# Fitting a nanobody to a helical face of HigA

How does a binder grip a surface where charged, polar and greasy groups lie side by side? The target, killer suppression protein HigA from Alteromonas mediterranea, presents a largely helical site on which arginine, lysine and asparagine mingle with leucine, alanine and glycine. Covering nonpolar surface is usually rewarded, but every polar group buried along the way needs a partner.

Target sequence: MNIQFISSELRELCNSKVNLENRFDTKTASILGRRLTQLAAAESLNEFSPEGSAPMKCSCDRNYSNLFKVPVGRDLNLTFTCDLTLASNDPNDWEKITSIKIEKIGSAKA

Starting nanobody: QVQLVESGGGSVQAGGSLRLSCAASGNTRSIKRMGWFRQGPGKEREGVASINLDFDMPYYTDSVKGRFTISQDNAKNTIYLQMNSLKPEDTAMYFCAGNKDALKGGLIPSDYDYWGRGTQVTVSS

A model of the two together, with the target as the first chain:
């Protein structure tokens, strides 16, 4: 699907294995690279729903139905959004989500 | 400049196997993703499998899952497509492709920057 980033700096970081390894550790960079690769290759968010075919599962925020996250190891989340007009807590609607924006890579505990 | 050269095509009976190879030469360090595409007679080119070279992460179209395996040999700048349990519907010209952006698509032909000339695969019943 189409992957946008909140900033060009975040896009450049995520598109470089070396930069990811320098910013994080080797294990975290590998997991993050795999998450981003899976999102980029899929046609829609549908395959990452709880009943989707992919092993990677996305969760929707309880308060903001256009806000999603996926774990990156035990300590980090990859957080992303979709267009507000496509927001839904019902995973059956996620096949309509074909474009996302990466917001941050941040602590899973915050 | 990047050149992609496919090999391993041929004719096989249904249920048979073939292994395709694609060797990359030139400025190969610019390639972040490689893939296999196919085009049957009178049809548009479609994605079969792709691989993120940095993370060794494959992606497959649904019709080949469990039958085809994409892999790479970094030392040889080469990717492979192991095709098992071949069907007449798999008959096509198979193309190797590469792109410079690992975060652009996986199986969309317009996302790929470099293309090979193709190798024919024919599966007879």
């Amino acid at each position: 699907m189409n992957i946008q980033f909140i900033s060009s700096e975040l896009r450049e970081l995520c598109n470089s294995k070396v930069n990811l390894e320098n910013r994080f550790d080797t294990k975290t960079a590998s997991i993050l690279g795999r998450r981003l690769t899976q999102l980029a290759a899929a046609e829609s968010l549908n395959e990452f729903s709880p009943e989707g075919s992919a092993p990677m599962k996305c969760s929707c925020d309880r308060n903001y139905s256009n806000l999603f996250k996926v774990p990156v190891g035990r300590d980090l989340n990859l957080t992303f959004t979709c267009d507000l007009t496509l927001a839904s807590n019902d995973p059956n609607d996620w096949e309509k989500i074909t474009s996302i924006k990466i917001e941050k890579i941040g602590s899973a505990k915050a | 400049q990047v050149q992609l050269v496919e090999s391993g095509g041929g004719s096989v009976q249904a249920g048979g196997s073939l292994r395709l190879s694609c060797a990359a030469s030139g400025n190969t360090r610019s390639i972040k993703r490689m893939g296999w595409f196919r085009q049957g007679p009178g049809k548009e080119r479609e994605g079969v499998a792709s691989i993120n070279l940095d993370f060794d992460m494959p992606y497959y179209t649904d019709s080949v899952k469990g039958r085809f395996t994409i892999s790479q040999d970094n030392a040889k700048n080469t990717i492979y497509l192991q095709m098992n349990s071949l069907k007449p519907e798999d008959t096509a010209m198979y193309f190797c492709a590469g792109n410079k952006d690992a975060l652009k698509g996986g199986l969309i032909p317009s996302d790929y920057d470099y293309w090979g000339r193709g190798t024919q695969v024919t599966v007879s019943s």

Residues are numbered sequentially along each chain, not by an antibody scheme. All structures and effects on binding here are computed, and none is measured. Each candidate is made from, and compared with, the best design so far, called the incumbent.

## 1. Positions 55 and 59

What happens if two CDR2 edits come together, phenylalanine 55 to tryptophan and tyrosine 59 to isoleucine? Phe55 lies against the target's Lys17, Leu20, Ser30 and Gly33, while Tyr59 touches its Ala41 and hydrogen-bonds to its Glu47.

Result: The pair is predicted to be beneficial, and both edits are kept. Trp55 trades Leu20 for Ala29, and Ile59 retains only Ala41. A broader ring may cover the helix's small side chains better, but this candidate cannot separate the two edits.

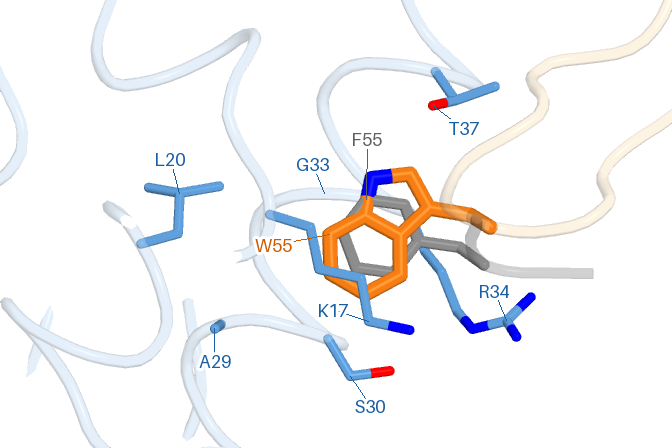
Phenylalanine 55 to tryptophan near the target's Lys17, Ala29, Ser30 and Gly33, with the old side chain gray, the new one orange and target residues blue. Here and below, any dashes link polar atoms that lie close in one sampled model; the text goes by what most predictions agree on, which may be fewer bonds.

## 2. Position 103

In CDR3, Leu103 nestles among the target's Phe5, Cys14, Asn15 and Leu36. What does leucine 103 to glutamine do?

Result: The modelled interaction gets much weaker, and no reliable pose emerges. An amide is probably costly to bury among these mostly nonpolar neighbours.

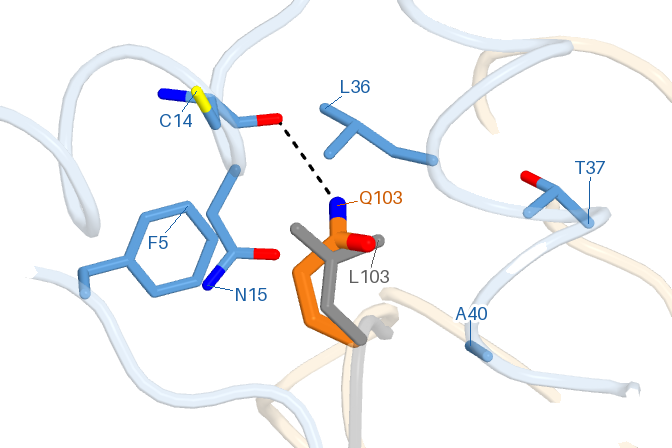
Leucine 103 to glutamine, with the target's Phe5, Cys14, Asn15 and Leu36.

## 3. Position 55

How does tryptophan 55 to asparagine fare? The indole covers the target's Lys17, Ala29, Ser30 and Gly33.

Result: This is a far poorer predicted binder, with uncertain placement. A short polar side chain presumably cannot replace the ring's broad surface.

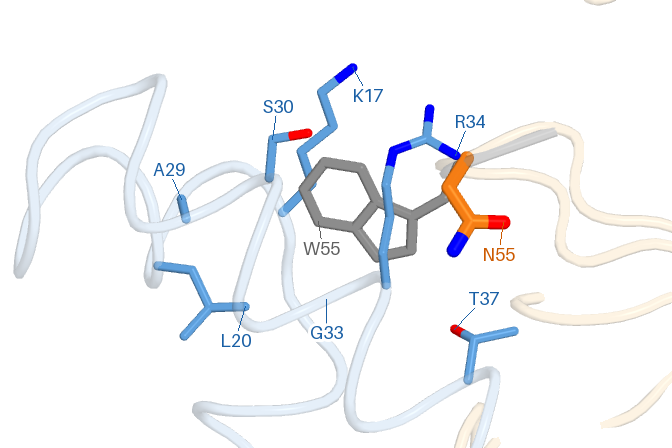
Tryptophan 55 to asparagine, overlaid on the earlier pose, with the target's Lys17, Ala29, Ser30 and Gly33.

## 4. Position 54

Asp54 in CDR2 rests against the target's Lys17. What follows from aspartate 54 to asparagine, which keeps the shape and removes the charge?

Result: The modelled interaction gets stronger, and this candidate becomes the incumbent. Asn54 still touches Lys17 and adds a hydrogen bond to the backbone of the target's Asn15. The likely reason is that an amide can donate to a carbonyl, which a carboxylate cannot.

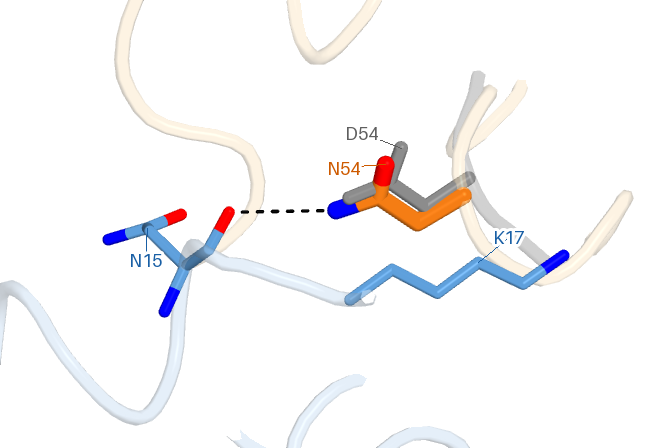
Aspartate 54 to asparagine beside the target's Asn15 and Lys17.

## 5. Position 54

And asparagine 54 to tyrosine? An aromatic ring replaces the amide that contacts the target's Lys17 and Asn15 backbone.

Result: The edit is predicted to be strongly deleterious, leaving no trustworthy binding arrangement. Both aspartate and asparagine fit here, so the ring may be too bulky.

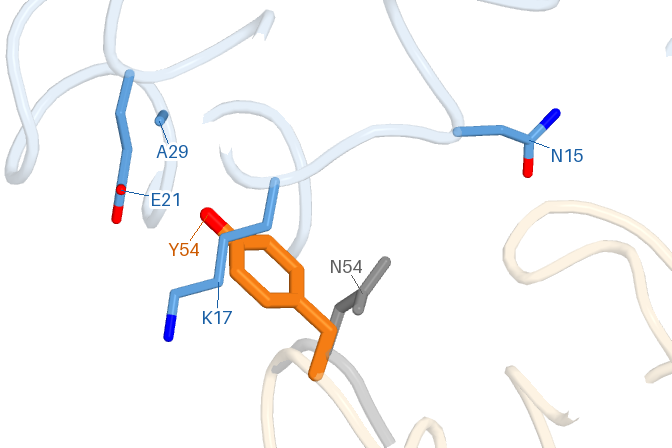
Asparagine 54 to tyrosine, with the target's Asn15, Lys17, Glu21 and Ala29.

## 6. Positions 57 and 101

What about methionine 57 to leucine together with aspartate 101 to tyrosine? Met57 in CDR2 lies along the target's Arg34 and Thr37. Asp101 in CDR3 forms a salt bridge with its Arg11 and a hydrogen bond with its Asn15.

Result: Predicted binding is much poorer, and the complex cannot be modelled with confidence. Branching at 57 or the lost charge at 101 could be responsible, or both.

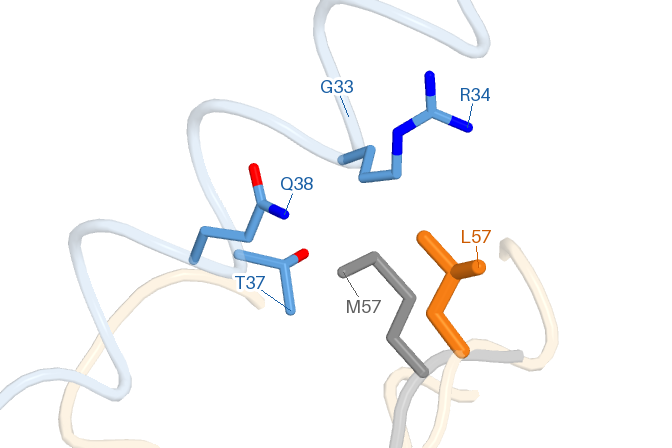
Methionine 57 to leucine near the target's Arg34 and Thr37.

## 7. Position 101

What does aspartate 101 to tyrosine do alone, exchanging the partner of the target's Arg11 and Asn15 for a phenol?

Result: The modelled interaction weakens sharply. Tyr101 only grazes the target's Arg11, Glu12 and Asn15, and the missing salt bridge and hydrogen bond probably explain the loss. This edit could account for the previous outcome, so leucine at 57 remains unjudged.

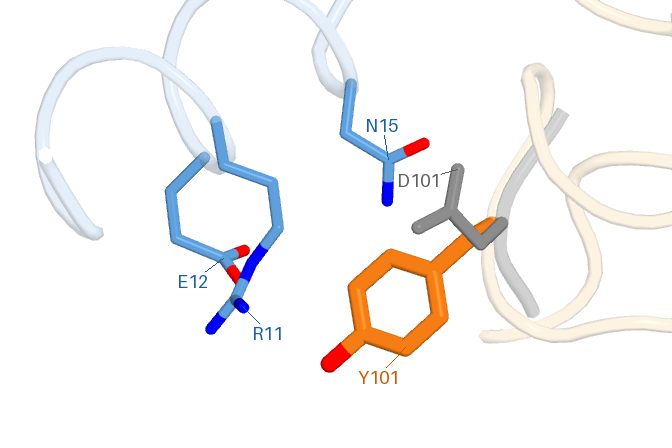
Aspartate 101 to tyrosine, with the target's Arg11, Glu12 and Asn15.

## 8. Position 55

In the incumbent, Trp55 contacts the target's Lys17, Ala29, Ser30 and Gly33, and makes a backbone-mediated hydrogen bond with its Arg34. How does tryptophan 55 to tyrosine, one aromatic for another, compare?

Result: It is a much poorer predicted binder, with no dependable pose. Phenylalanine sits here in the starting design, so the smaller ring is an incomplete explanation. The hydroxyl may be badly placed, but the contacts do not settle it.

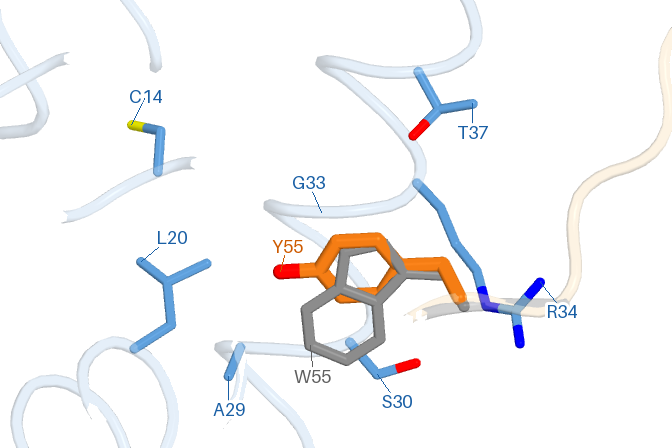
Tryptophan 55 to tyrosine, overlaid on the earlier pose, near the target's Ala29, Ser30, Gly33 and Arg34.

## 9. Position 102

Ala102 in CDR3 meets the target's Asn15 through a hydrogen bond involving backbone. What does alanine 102 to leucine bring?

Result: A strongly deleterious effect is predicted, and the nanobody's position becomes uncertain. The larger side chain may crowd the loop away from Asn15.

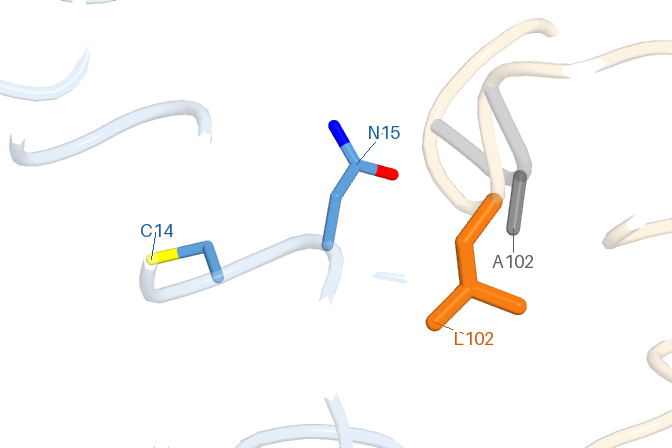
Alanine 102 to leucine beside the target's Cys14 and Asn15.

## 10. Position 101

Consider aspartate 101 to histidine. How does an imidazole serve where the carboxylate engages the target's Arg11 and Asn15?

Result: The modelled interaction is far weaker, without a well-defined pose. Histidine, like tyrosine, can hydrogen-bond but is larger and lacks the negative charge, which suggests that pairing with Arg11 matters.

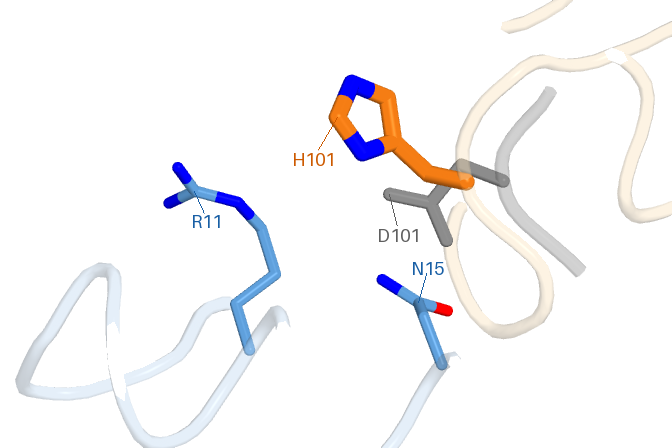
Aspartate 101 to histidine, with the target's Arg11 and Asn15.

## 11. Position 103

The incumbent's Leu103 presses against the target's Phe5 and Leu36. What happens with leucine 103 to glycine, which removes the side chain?

Result: This edit is predicted to be highly deleterious, and no convincing complex forms. Glycine may leave a cavity and loosen the loop. Taken with glutamine, it suggests that this spot needs nonpolar bulk.

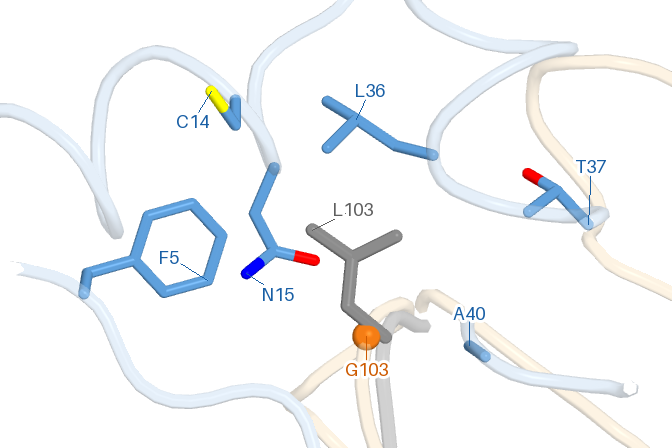
Leucine 103 to glycine, overlaid on the earlier pose, with the target's Phe5 and Leu36.

## 12. Position 106

Gly106 in CDR3 has no consistent contact with the target. What comes of glycine 106 to glutamate?

Result: The candidate is a better predicted binder and takes over as incumbent. Glu106 lies against the target's Ala40 and Ala41 and hydrogen-bonds to the Ala41 backbone. No salt bridge appears, so the gain probably comes from reach and that new bond.

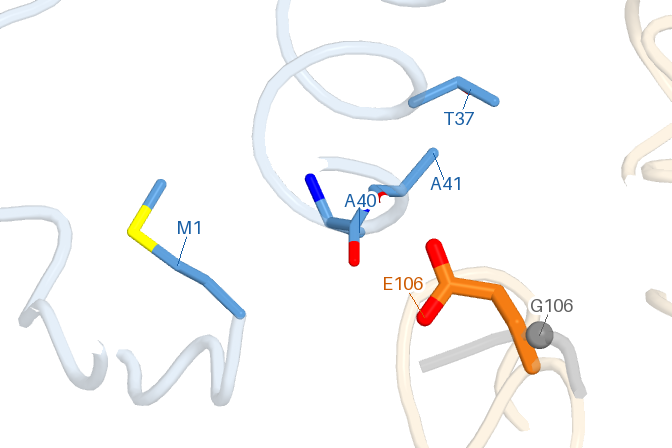
Glycine 106 to glutamate near the target's Ala40 and Ala41.

## 13. Position 52

Asn52 in CDR2 hydrogen-bonds to the target's Thr37. How does asparagine 52 to leucine, similar in size but nonpolar, perform?

Result: The modelled interaction gets much weaker, and the pose is unresolved. Leucine cannot make the bond and may leave the threonine buried without a partner.

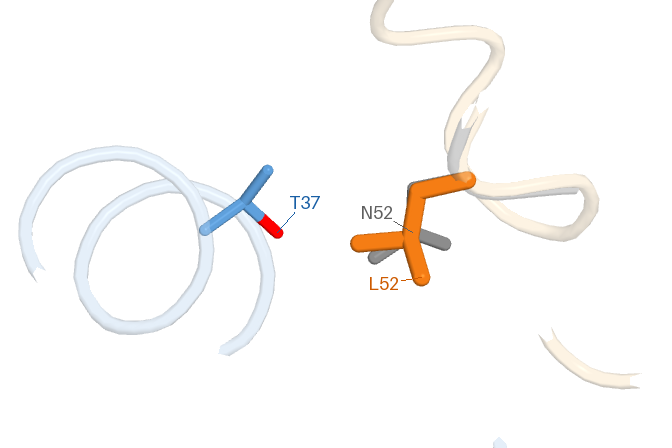
Asparagine 52 to leucine, overlaid on the earlier pose, with the target's Thr37.

## 14. Position 106

What is the effect of glutamate 106 to tyrosine? The glutamate touches the target's Ala40 and Ala41 and bonds to the latter's backbone.

Result: This is a poorer predicted binder, so Glu106 stays. Tyr106 touches both alanines but lacks the hydrogen bond, suggesting that the bond contributes beyond packing alone.

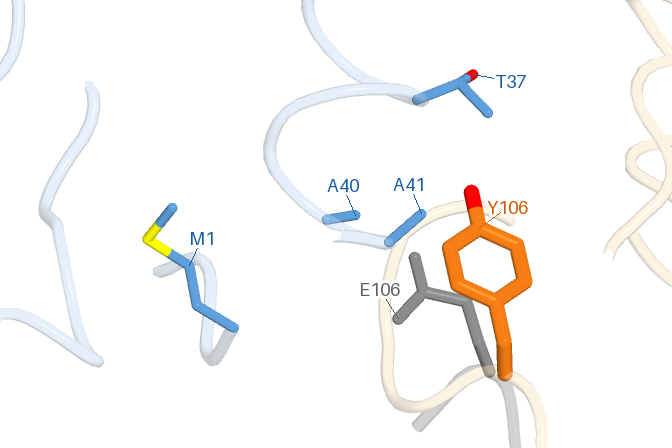
Glutamate 106 to tyrosine near the target's Ala40 and Ala41.

## 15. Position 59

Ile59 now only brushes the target's Ala41. What does isoleucine 59 to tyrosine, a return to the starting residue, do?

Result: The edit is predicted to be beneficial and is carried forward. Tyr59 rests on Ala41, probably through its longer reach, although the original bond to the target's Glu47 does not reappear. This hints that Trp55 drove the first candidate's gain, though other positions have changed since.

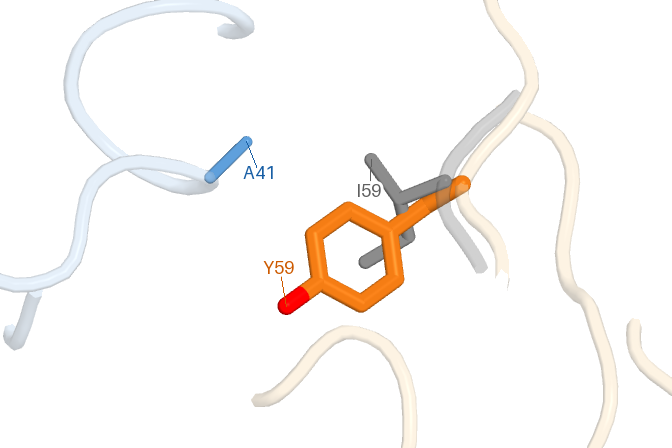
Isoleucine 59 to tyrosine beside the target's Ala41.

## 16. Position 32

Lys32 in CDR1 makes only glancing contact with the target's Asn15. What follows from lysine 32 to phenylalanine?

Result: The candidate is a far poorer predicted binder and cannot be placed reliably. So light a contact does not explain so large a loss.

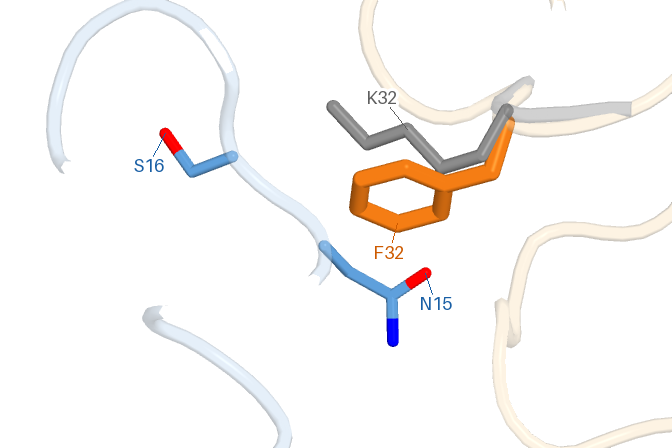
Lysine 32 to phenylalanine, overlaid on the earlier pose, with the target's Asn15 and Ser16.

## The overall best design

Candidate 15 is the best, a far better predicted binder than the start, with a confidently modelled interface. It carries three net edits: aspartate 54 to asparagine, phenylalanine 55 to tryptophan and glycine 106 to glutamate.

Final nanobody: QVQLVESGGGSVQAGGSLRLSCAASGNTRSIKRMGWFRQGPGKEREGVASINLNWDMPYYTDSVKGRFTISQDNAKNTIYLQMNSLKPEDTAMYFCAGNKDALKGELIPSDYDYWGRGTQVTVSS

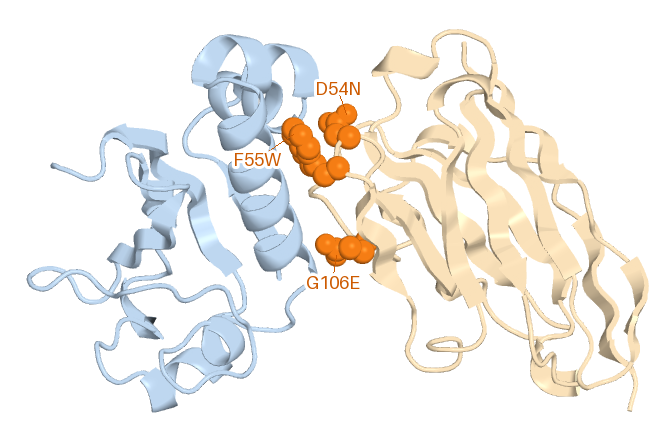
The whole final complex, with the target pale blue, the binder pale orange and side chains that differ from the start as orange spheres.

## What does this target want?

The predictions favor well-fitted nonpolar contacts with precise polar partners around them. The binder's Trp55 spreads a broad ring over the target's Lys17 and the helix at Ala29, Ser30, Gly33 and Arg34, while Leu103 supplies hydrophobic bulk against the target's Phe5 and Leu36. Tyr59 is preferred to isoleucine over the target's Ala41. Met57 lies on the target's Arg34 and Thr37, though it is never tested alone.

For the polar partners, the predictions favor a carboxylate at binder position 101 facing the target's Arg11 and Asn15, amides at 52 and 54 for its Thr37 and Asn15 backbone, and glutamate at 106 for its Ala41 backbone. Position 102, also against Asn15, does better as a small alanine.

They disfavor rings in place of the polar residues at 32, 54, 101 and 106, leucine at 52 or 102, asparagine or tyrosine at 55, and glutamine or glycine at 103. On this surface, extra bulk is not expected to repay a lost hydrogen bond or salt bridge.